Substitutions in a nanobody against a Lactococcus helix-turn-helix regulator

A leucine in a loop between helices lay at the centre of the site that a nanobody was modelled to bind on a helix-turn-helix transcriptional regulator from Lactococcus. All structures and binding effects described here were computed, and only experiments could confirm them.

Target sequence: MHKNRLKEIRLEKGLTQKQLAQSLEVSPQMVLSWEKGLRNPKESTLEKIANALDVPVDYLTGKIYQIDLTVYEPSEDDIRAVKELIDNYFKKRKK

Starting nanobody: EVQLVESGGGVVQPGGSLRLSCVASRIIFGLSSMAWYRQTPGNQRDWLATILPRNNKFYADSVKGRFTVSRDNAKNTVYLQMNSLRPEDTALYYCRDNYGGYWGQGTLVTVSS

Predicted complex (target, then binder):
Amino acid sequence: MHKNRLKEIRLEKGLTQKQLAQSLEVSPQMVLSWEKGLRNPKESTLEKIANALDVPVDYLTGKIYQIDLTVYEPSEDDIRAVKELIDNYFKKRKK
Amino acid sequence: EVQLVESGGGVVQPGGSLRLSCVASRIIFGLSSMAWYRQTPGNQRDWLATILPRNNKFYADSVKGRFTVSRDNAKNTVYLQMNSLRPEDTALYYCRDNYGGYWGQGTLVTVSS
Repeated sequence: MHKNRLKEIRLEKGLTQKQLAQSLEVSPQMVLSWEKGLRNPKESTLEKIANALDVPVDYLTGKIYQIDLTVYEPSEDDIRAVKELIDNYFKKRKK
Repeated sequence: EVQLVESGGGVVQPGGSLRLSCVASRIIFGLSSMAWYRQTPGNQRDWLATILPRNNKFYADSVKGRFTVSRDNAKNTVYLQMNSLRPEDTALYYCRDNYGGYWGQGTLVTVSS
């Protein structure tokens, strides 16, 4: 599992290191150092990064993966069906 | 089939204001980070602003404090409010869907006295 997913998430959001750094009031070199694992942000800094990127801290740190379904306006039945699809996919893949 | 259509460009005097719109079709707009760029002849496109699906905003230093990006997810629309316009803001303005990598055709803004 990744210990930190900063680069992946930043690119997913369409941001350069400089653009993210401006928002966080840090240098682009600091963002680079975090992405390369040369420096580890403390928890308060991780919270600022996660808030700027609009993701949970646990997603940023690689503790969870998530899929946001809100744009599909799912019913409870829709959510249940999607969970079954996910479970079935991973059952087949692991065999 | 994806289309991004910018509008709201025009001619305005220095110090004036314009509001640009970009209507997106056939994308999952609520997942998309949307951005505004501008381009003058002979130059690369300059990044201006980015807005995340839940309204987190990022600005280039050159426009911070004068330009405001916003979005209306129900209308699949992103906006750029441009205030205190200067002649150097004259350019072709593009919106971009960062999720899919799509660009609009641009809307021309001319700031002249």

Residues are numbered sequentially along each chain, without an antibody numbering scheme. The leucine was target L15, and T50 and F58 in the binder's second complementarity-determining region (CDR2) rested against it. In the same loop, L52 lay against target K13 and L53, and R54 formed a salt bridge with target D54. From CDR1, S33 hydrogen-bonded to the backbone of target K13, while I28 and L31 covered target V71. Framework residues W47 and D61 met target Q19 and Q22, respectively, and N98 of CDR3 met target G14. Each variant was made from the current lead, the best design up to that point.

The variant I28D+G30A+Y59F left predicted affinity about the same and was not kept. It put a charge where binder I28 had made a nonpolar contact with target V71, while binder G30 and Y59 had only grazed the target. The new complex could not be modelled reliably, so the contacts did not explain the result.

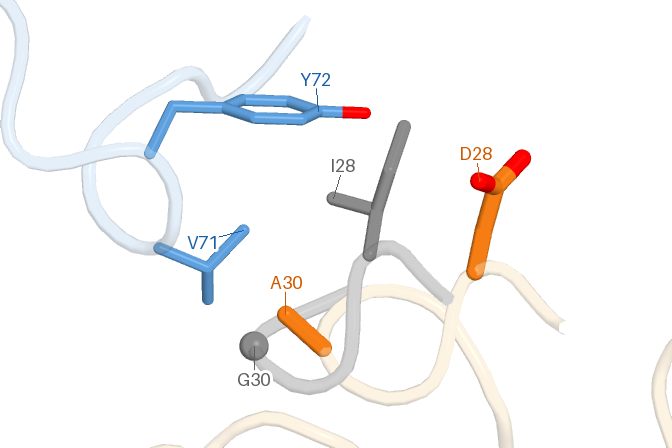
Binder substitutions I28D+G30A near target V71 and Y72, with old side chains in gray, new ones in orange and target residues in blue. Each close-up shows one of several predicted models, with close polar atoms joined by dashes; some don't hold up in repeat predictions, and the text doesn't count them.

With S33D+T50F, predicted affinity decreased. The variant had no dependable structure, but the old contacts suggested two causes. Aspartate cannot normally donate a hydrogen bond, as binder S33 may have done to the backbone of target K13, and phenylalanine may have been too bulky for the threonine's place against target L15. The starting design remained the current lead.

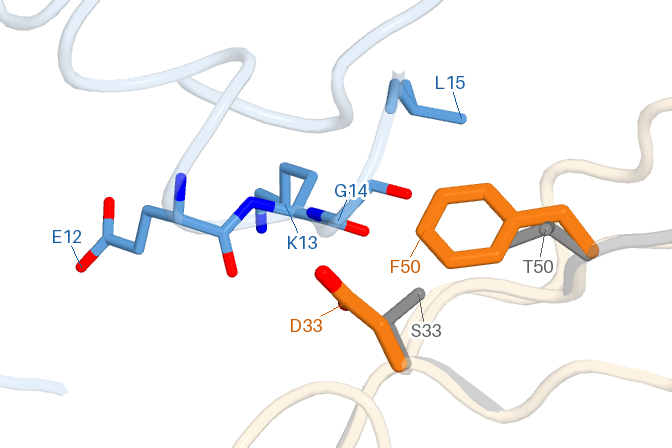
Binder S33D+T50F laid onto the earlier design's pose, with target E12, K13, G14 and L15.

The CDR1 variant G30A+L31P was a better predicted binder and became the current lead. The methyl group of binder A30 lay against target V71, which glycine had scarcely reached, and binder residue 31 moved from target V71 to Y72. Elsewhere, binder R54 gained a salt bridge with target D68, and the backbone of binder Y59 bonded to target Q22. Proline packs well against aromatic rings, and both substitutions may have stiffened the loop, though their contributions were not separated.

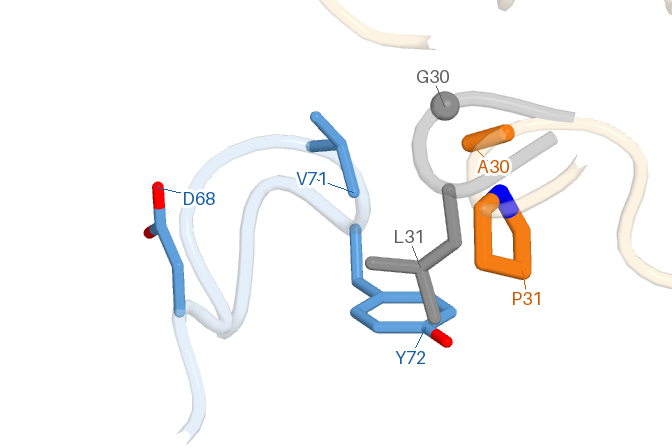
Binder G30A+L31P with target D68, V71 and Y72.

F58H, in CDR2, increased predicted affinity and was carried forward. Histidine preserved the phenylalanine's contacts with target L15 and S23, added one with target A52, and formed hydrogen bonds to target S23 and the A52 backbone. Binder N56 gave up its own bond to that backbone, the bonds to target Q22 rearranged, and binder P31 reached target V71. This partly polar patch appeared to suit a flat ring that could also form hydrogen bonds.

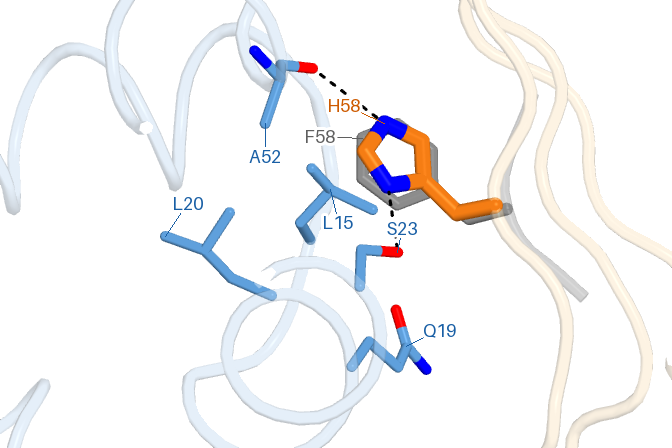
Binder F58H with target L15, Q19, L20, S23 and A52.

S33F+L52Q was expected to be a much weaker binder and was discarded. It removed the hydroxyl of binder S33, which had bonded to the backbone of target K13, and put a polar amide where binder L52 had lain against target K13 and L53. Either loss could have mattered, but no reliable model showed what the new side chains did.

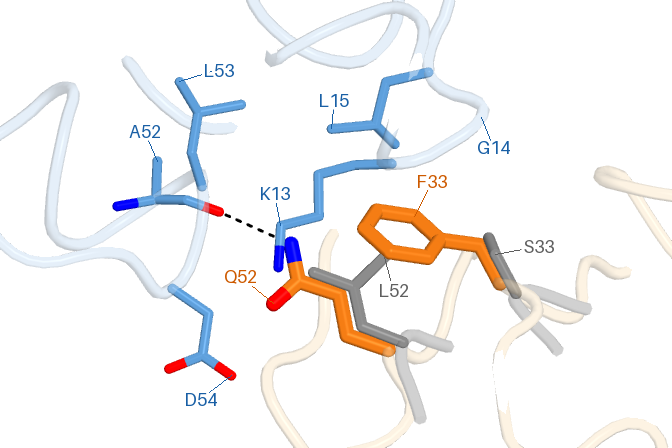
Binder S33F+L52Q with target K13, G14, L15, A52, L53 and D54.

Predicted affinity increased with I28F+N56G+Y99R, and all three substitutions entered the current lead. Binder N56 had bonded to the backbone of target N51 and leaned on target D54, whereas glycine bonded to that aspartate through its own backbone. Binder L52 also reached target D54, although binder R54 lost its salt bridge to it and binder P31 left target V71. Removing a side chain may have let CDR2 settle closer. Binder positions 28 and 99 had no persistent target contact just before or after the change, but their contribution could not be excluded.

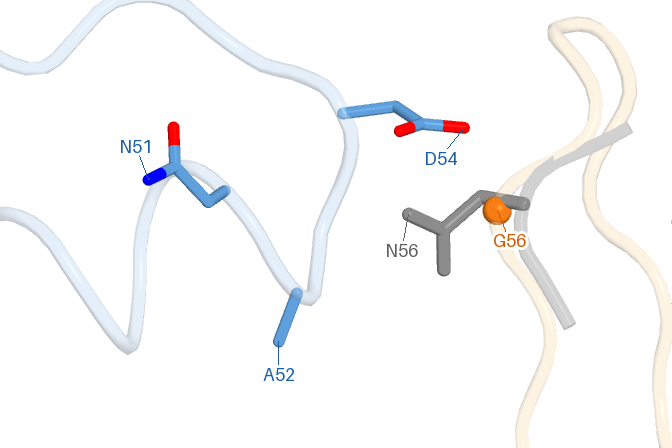
Binder N56G with target N51, A52 and D54.

N98M, in CDR3, made little difference to predicted affinity and was not retained. The asparagine's hydrogen bond to the backbone of target G14 gave way to methionine packing against the same residue, and binder P31 regained target V71. The gains and the loss apparently balanced.

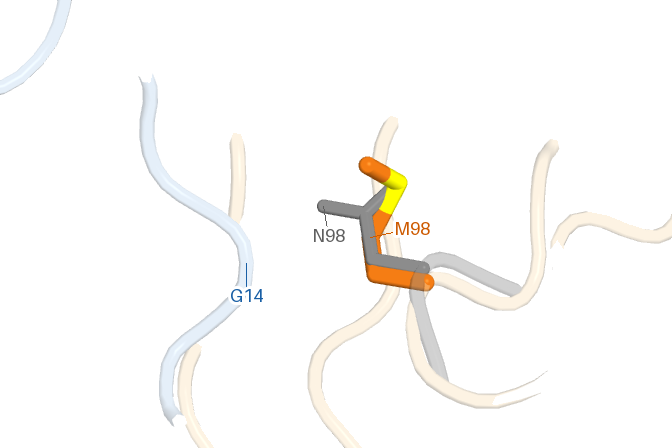
Binder N98M beside target G14.

The CDR2 variant N55G+G56S+H58F was a poorer predicted binder, so the current lead stood. Binder position 55 stayed at the margin, and S56 kept the backbone bond to target D54 while adding one from its side chain. Phenylalanine, however, lacked the histidine's bonds to target S23 and A52, and binder D61 and K64 lost contacts with target Q22. These losses may have outweighed the serine's new bond.

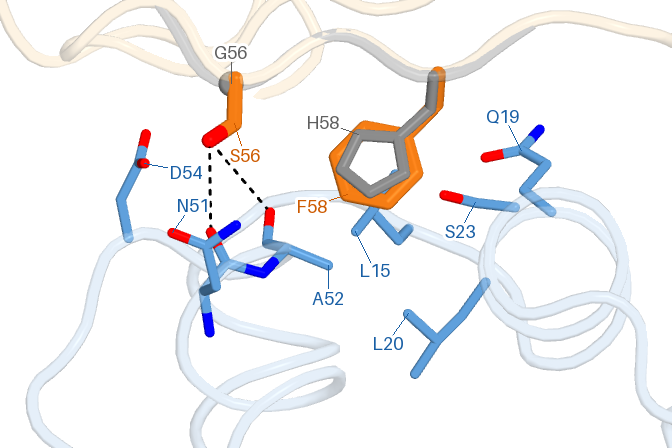
Binder G56S+H58F with target residues including L15, S23, A52 and D54.

A30S+P31L+H58F decreased predicted affinity sharply and was set aside. It made the binder's contact with target V71 more polar, removed the proline from target Y72 and took away the histidine's hydrogen-bonding groups. Without a trustworthy model of the complex, the loss could not be divided among them.

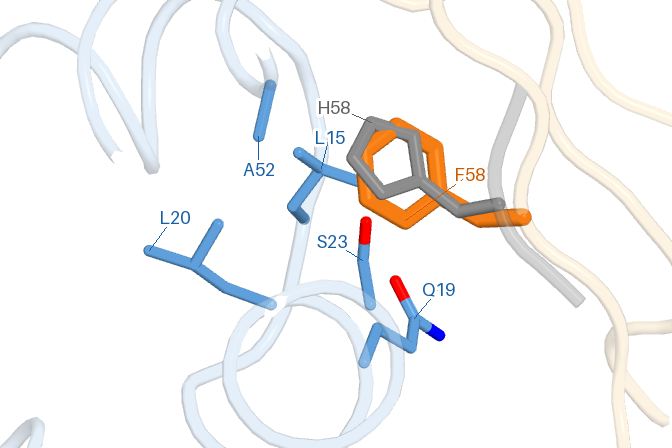
Binder H58F with target L15, Q19, L20, S23 and A52.

P31L+K57T+H58F was also a far poorer predicted binder, and its placement on the target was uncertain. Binder K57 had only brushed target S23, so the loss of the more closely engaged proline and histidine was the likelier cause.

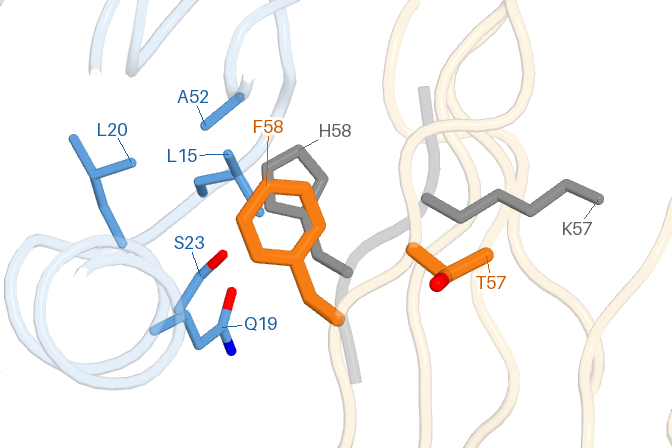
Binder K57T+H58F with target L15, Q19, L20, S23 and A52.

For P31L+G56S+H58F, predicted affinity again decreased greatly, and no reliable structure emerged. The earlier variant that combined G56S+H58F with N55G had suffered less. This suggested that binder P31, seated against target Y72, mattered in its own right, although P31L was never tested alone.

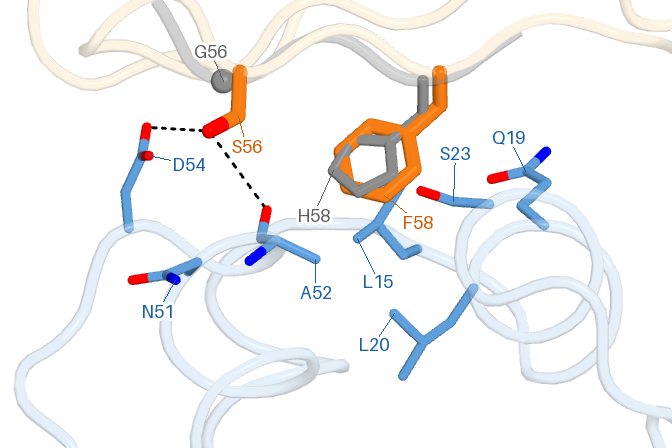
Binder G56S+H58F near target L15, S23, N51, A52 and D54.

S33D+P53V+R54L was expected to bind much more weakly, leaving the current lead unchanged. Binder S33 had bonded to the backbone of target K13, binder P53 had skirted target V71, and binder R54 had paired with target D68. The new contacts could not be established. Removing a positive charge and adding a negative one plausibly worked against a site containing target D54 and D68, and replacing the proline may have altered the shape of CDR2.

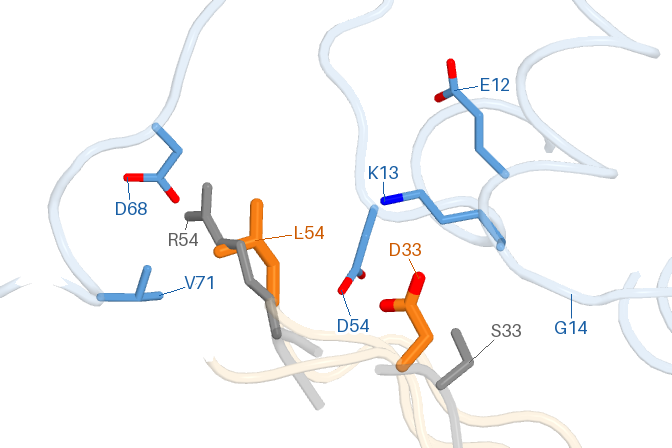
Binder S33D+R54L with target E12, K13, G14, D54, D68 and V71.

The single substitution H58R caused a large decrease in predicted affinity. Arginine can donate hydrogen bonds, but it is long, flexible and charged, and probably could not reproduce the compact ring's fit among target L15, S23 and A52. That reading rested on the old contacts, since the variant could not be placed with confidence.

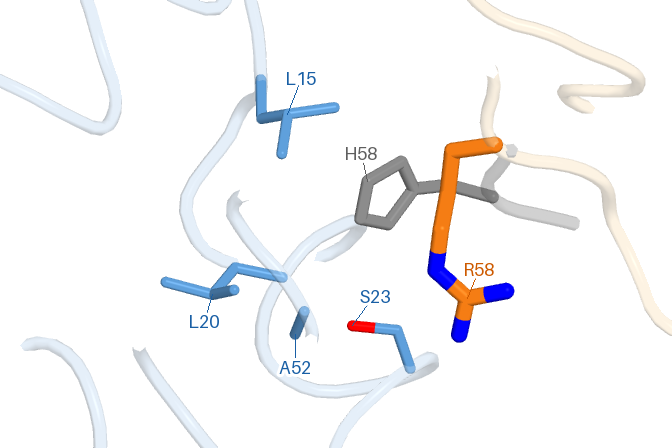
Binder H58R with target L15, L20, S23 and A52.

Y59Q, in CDR2, gave a poorer predicted binder, and tyrosine was retained. Both side chains made only glancing contact with target Q22 and S23, so the interface offered no explanation.

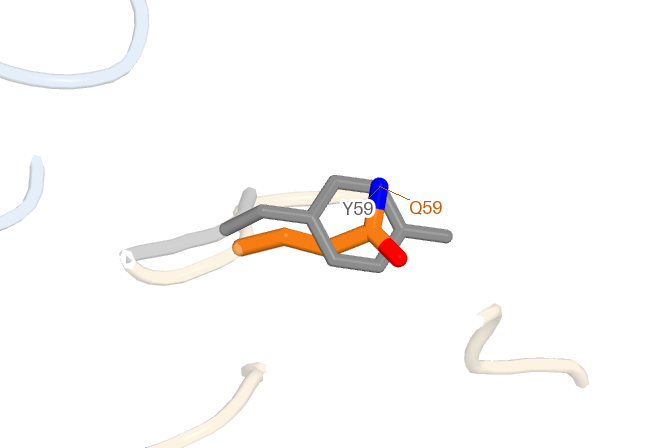
Binder Y59Q, with no target residue close enough to be drawn.

R54K+G100H was expected to be a stronger binder and became the current lead. Like arginine, the binder's lysine lay against target D54 and D68 and formed a salt bridge with the latter, keeping a positive charge at this acidic patch. Binder position 100, in CDR3, had no lasting target contact as either residue. The contacts therefore did not account for the gain, and neither substitution could be credited alone.

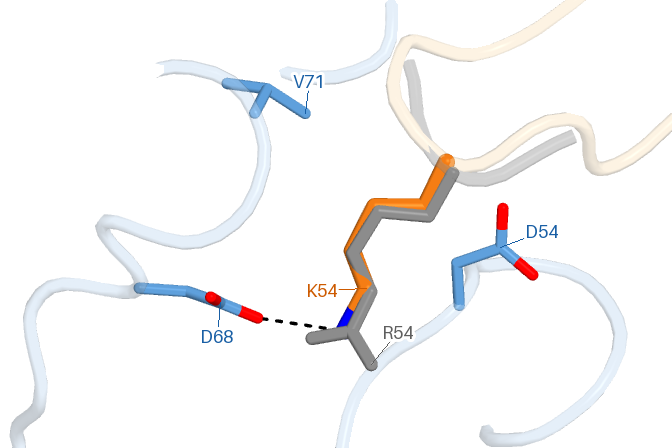
Binder R54K with target D54, D68 and V71.

With T50R, predicted affinity decreased steeply, and the variant was dropped. The binder's small threonine had fitted against target L15. No dependable model was obtained, but a long, charged side chain probably found neither room nor a suitable partner beside that leucine.

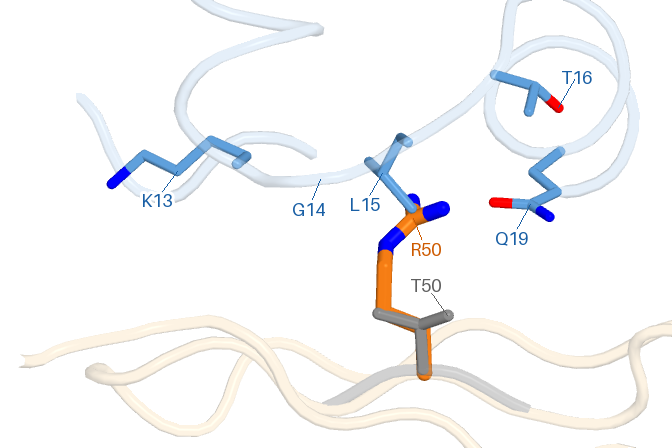
Binder T50R laid onto the earlier design's pose, with target K13, G14, L15, T16 and Q19.

G56N+K57T+N98M was about equal to the current lead in predicted affinity and did not replace it. Binder residue 56 exchanged its bond to target D54 for one to the backbone of target N51, and binder residue 57 lost its faint contact with target S23. Binder M98 touched target G14 without the asparagine's hydrogen bond. Binder L52 and K54 also lost packing against target D54 and D68, respectively. The unchanged outcome suggested some tolerance at these positions and cautioned against crediting the earlier gain to glycine alone.

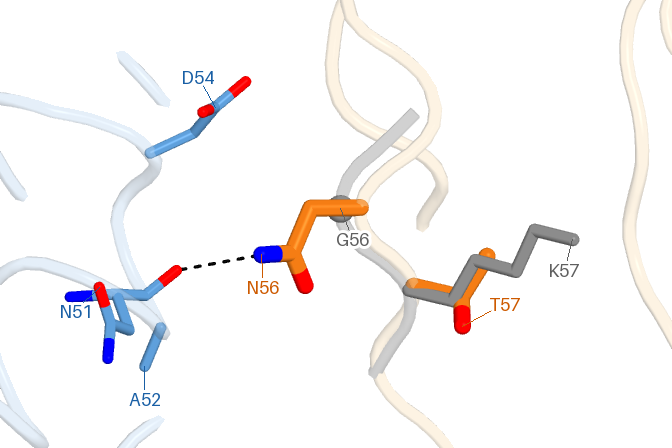
Binder G56N+K57T with target N51, A52 and D54.

F28W+T50I decreased predicted affinity and was not kept. Binder F28 had by now come to rest on target Y72, and tryptophan did the same, while isoleucine preserved the threonine's contact with target L15. The evident loss lay elsewhere, in the bond from binder K64 to the backbone of target Q22. Either larger side chain may have shifted the binder slightly.

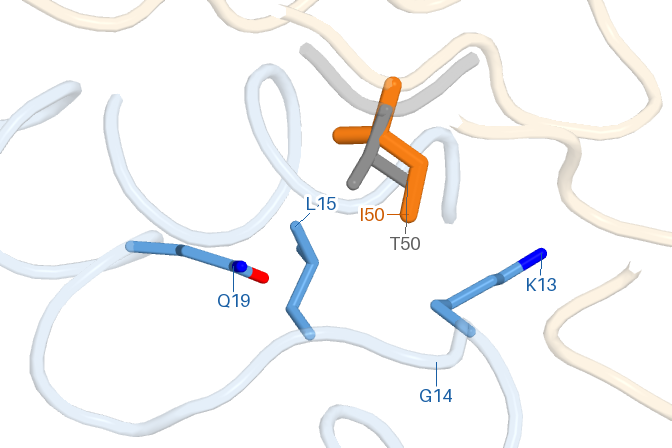
Binder T50I with target K13, G14, L15 and Q19.

H58F on its own produced a far poorer predicted binder. Phenylalanine still lay against target L15, S23 and A52 and even reached target L20, but it could not form the histidine's hydrogen bonds. The backbone of binder N55 gained a bond to target D54, whereas binder K64 and N98 lost their bonds to the target backbone and binder K54 lost packing against target D68. Together with the earlier gain from F58H, this implied that extra nonpolar contact could not replace the histidine's polar interactions.

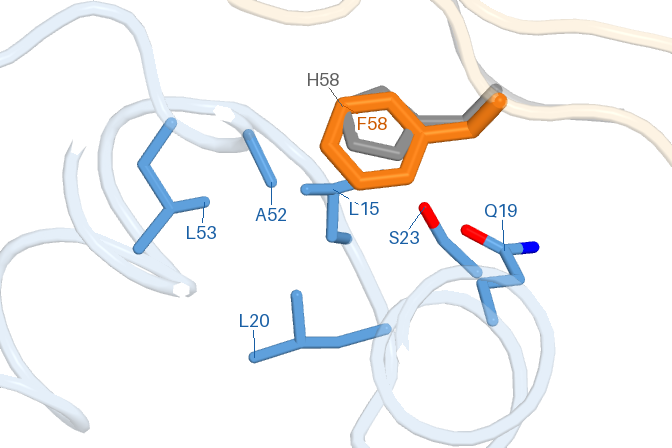
Binder H58F with target L15, Q19, L20, S23, A52 and L53.

The best design overall carried I28F+G30A+L31P+R54K+N56G+F58H+Y99R+G100H. It was expected to be a much stronger binder than the starting nanobody, and its interface was modelled with moderate confidence.

Final nanobody: EVQLVESGGGVVQPGGSLRLSCVASRIFFAPSSMAWYRQTPGNQRDWLATILPKNGKHYADSVKGRFTVSRDNAKNTVYLQMNSLRPEDTALYYCRDNRHGYWGQGTLVTVSS

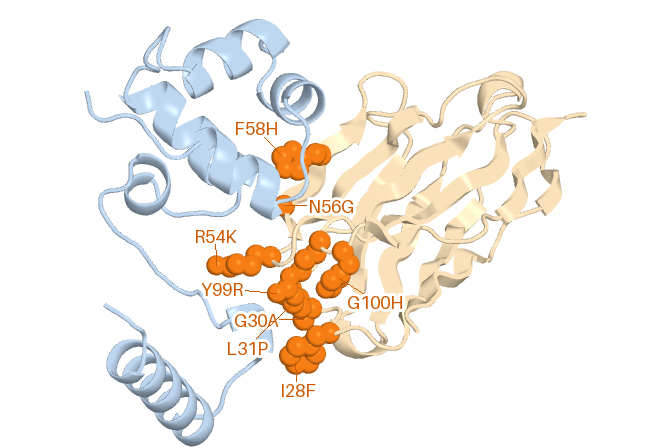
The whole final complex, with the target in pale blue, the binder in pale orange and side chains that differ from the start as orange spheres.

Against this target, the predictions most clearly favored histidine at binder position 58, where one ring could cover target L15 and hydrogen-bond to target S23 and the A52 backbone. Around it, they favored designs that kept a small threonine at binder position 50, a serine at 33 for the backbone of target K13, and a leucine at 52 for target K13 and L53. The better designs also presented compact, nonpolar A30 and P31 to target V71 and Y72, with binder F28 alongside, and a positive side chain at binder position 54 to target D68. Most of these further preferences came from combined substitutions and were less certain. Binder W47, D61 and K64 supplied framework contacts with target Q19 and Q22, while binder positions 56 and 98 appeared more tolerant of change.

The predictions disfavored phenylalanine or arginine at binder position 58, larger side chains at 50 and glutamine at 59, as well as the combinations that removed binder P31 or S33. Overall, they favored compact side chains with well-placed hydrogen bonds over added bulk around the target's central leucine.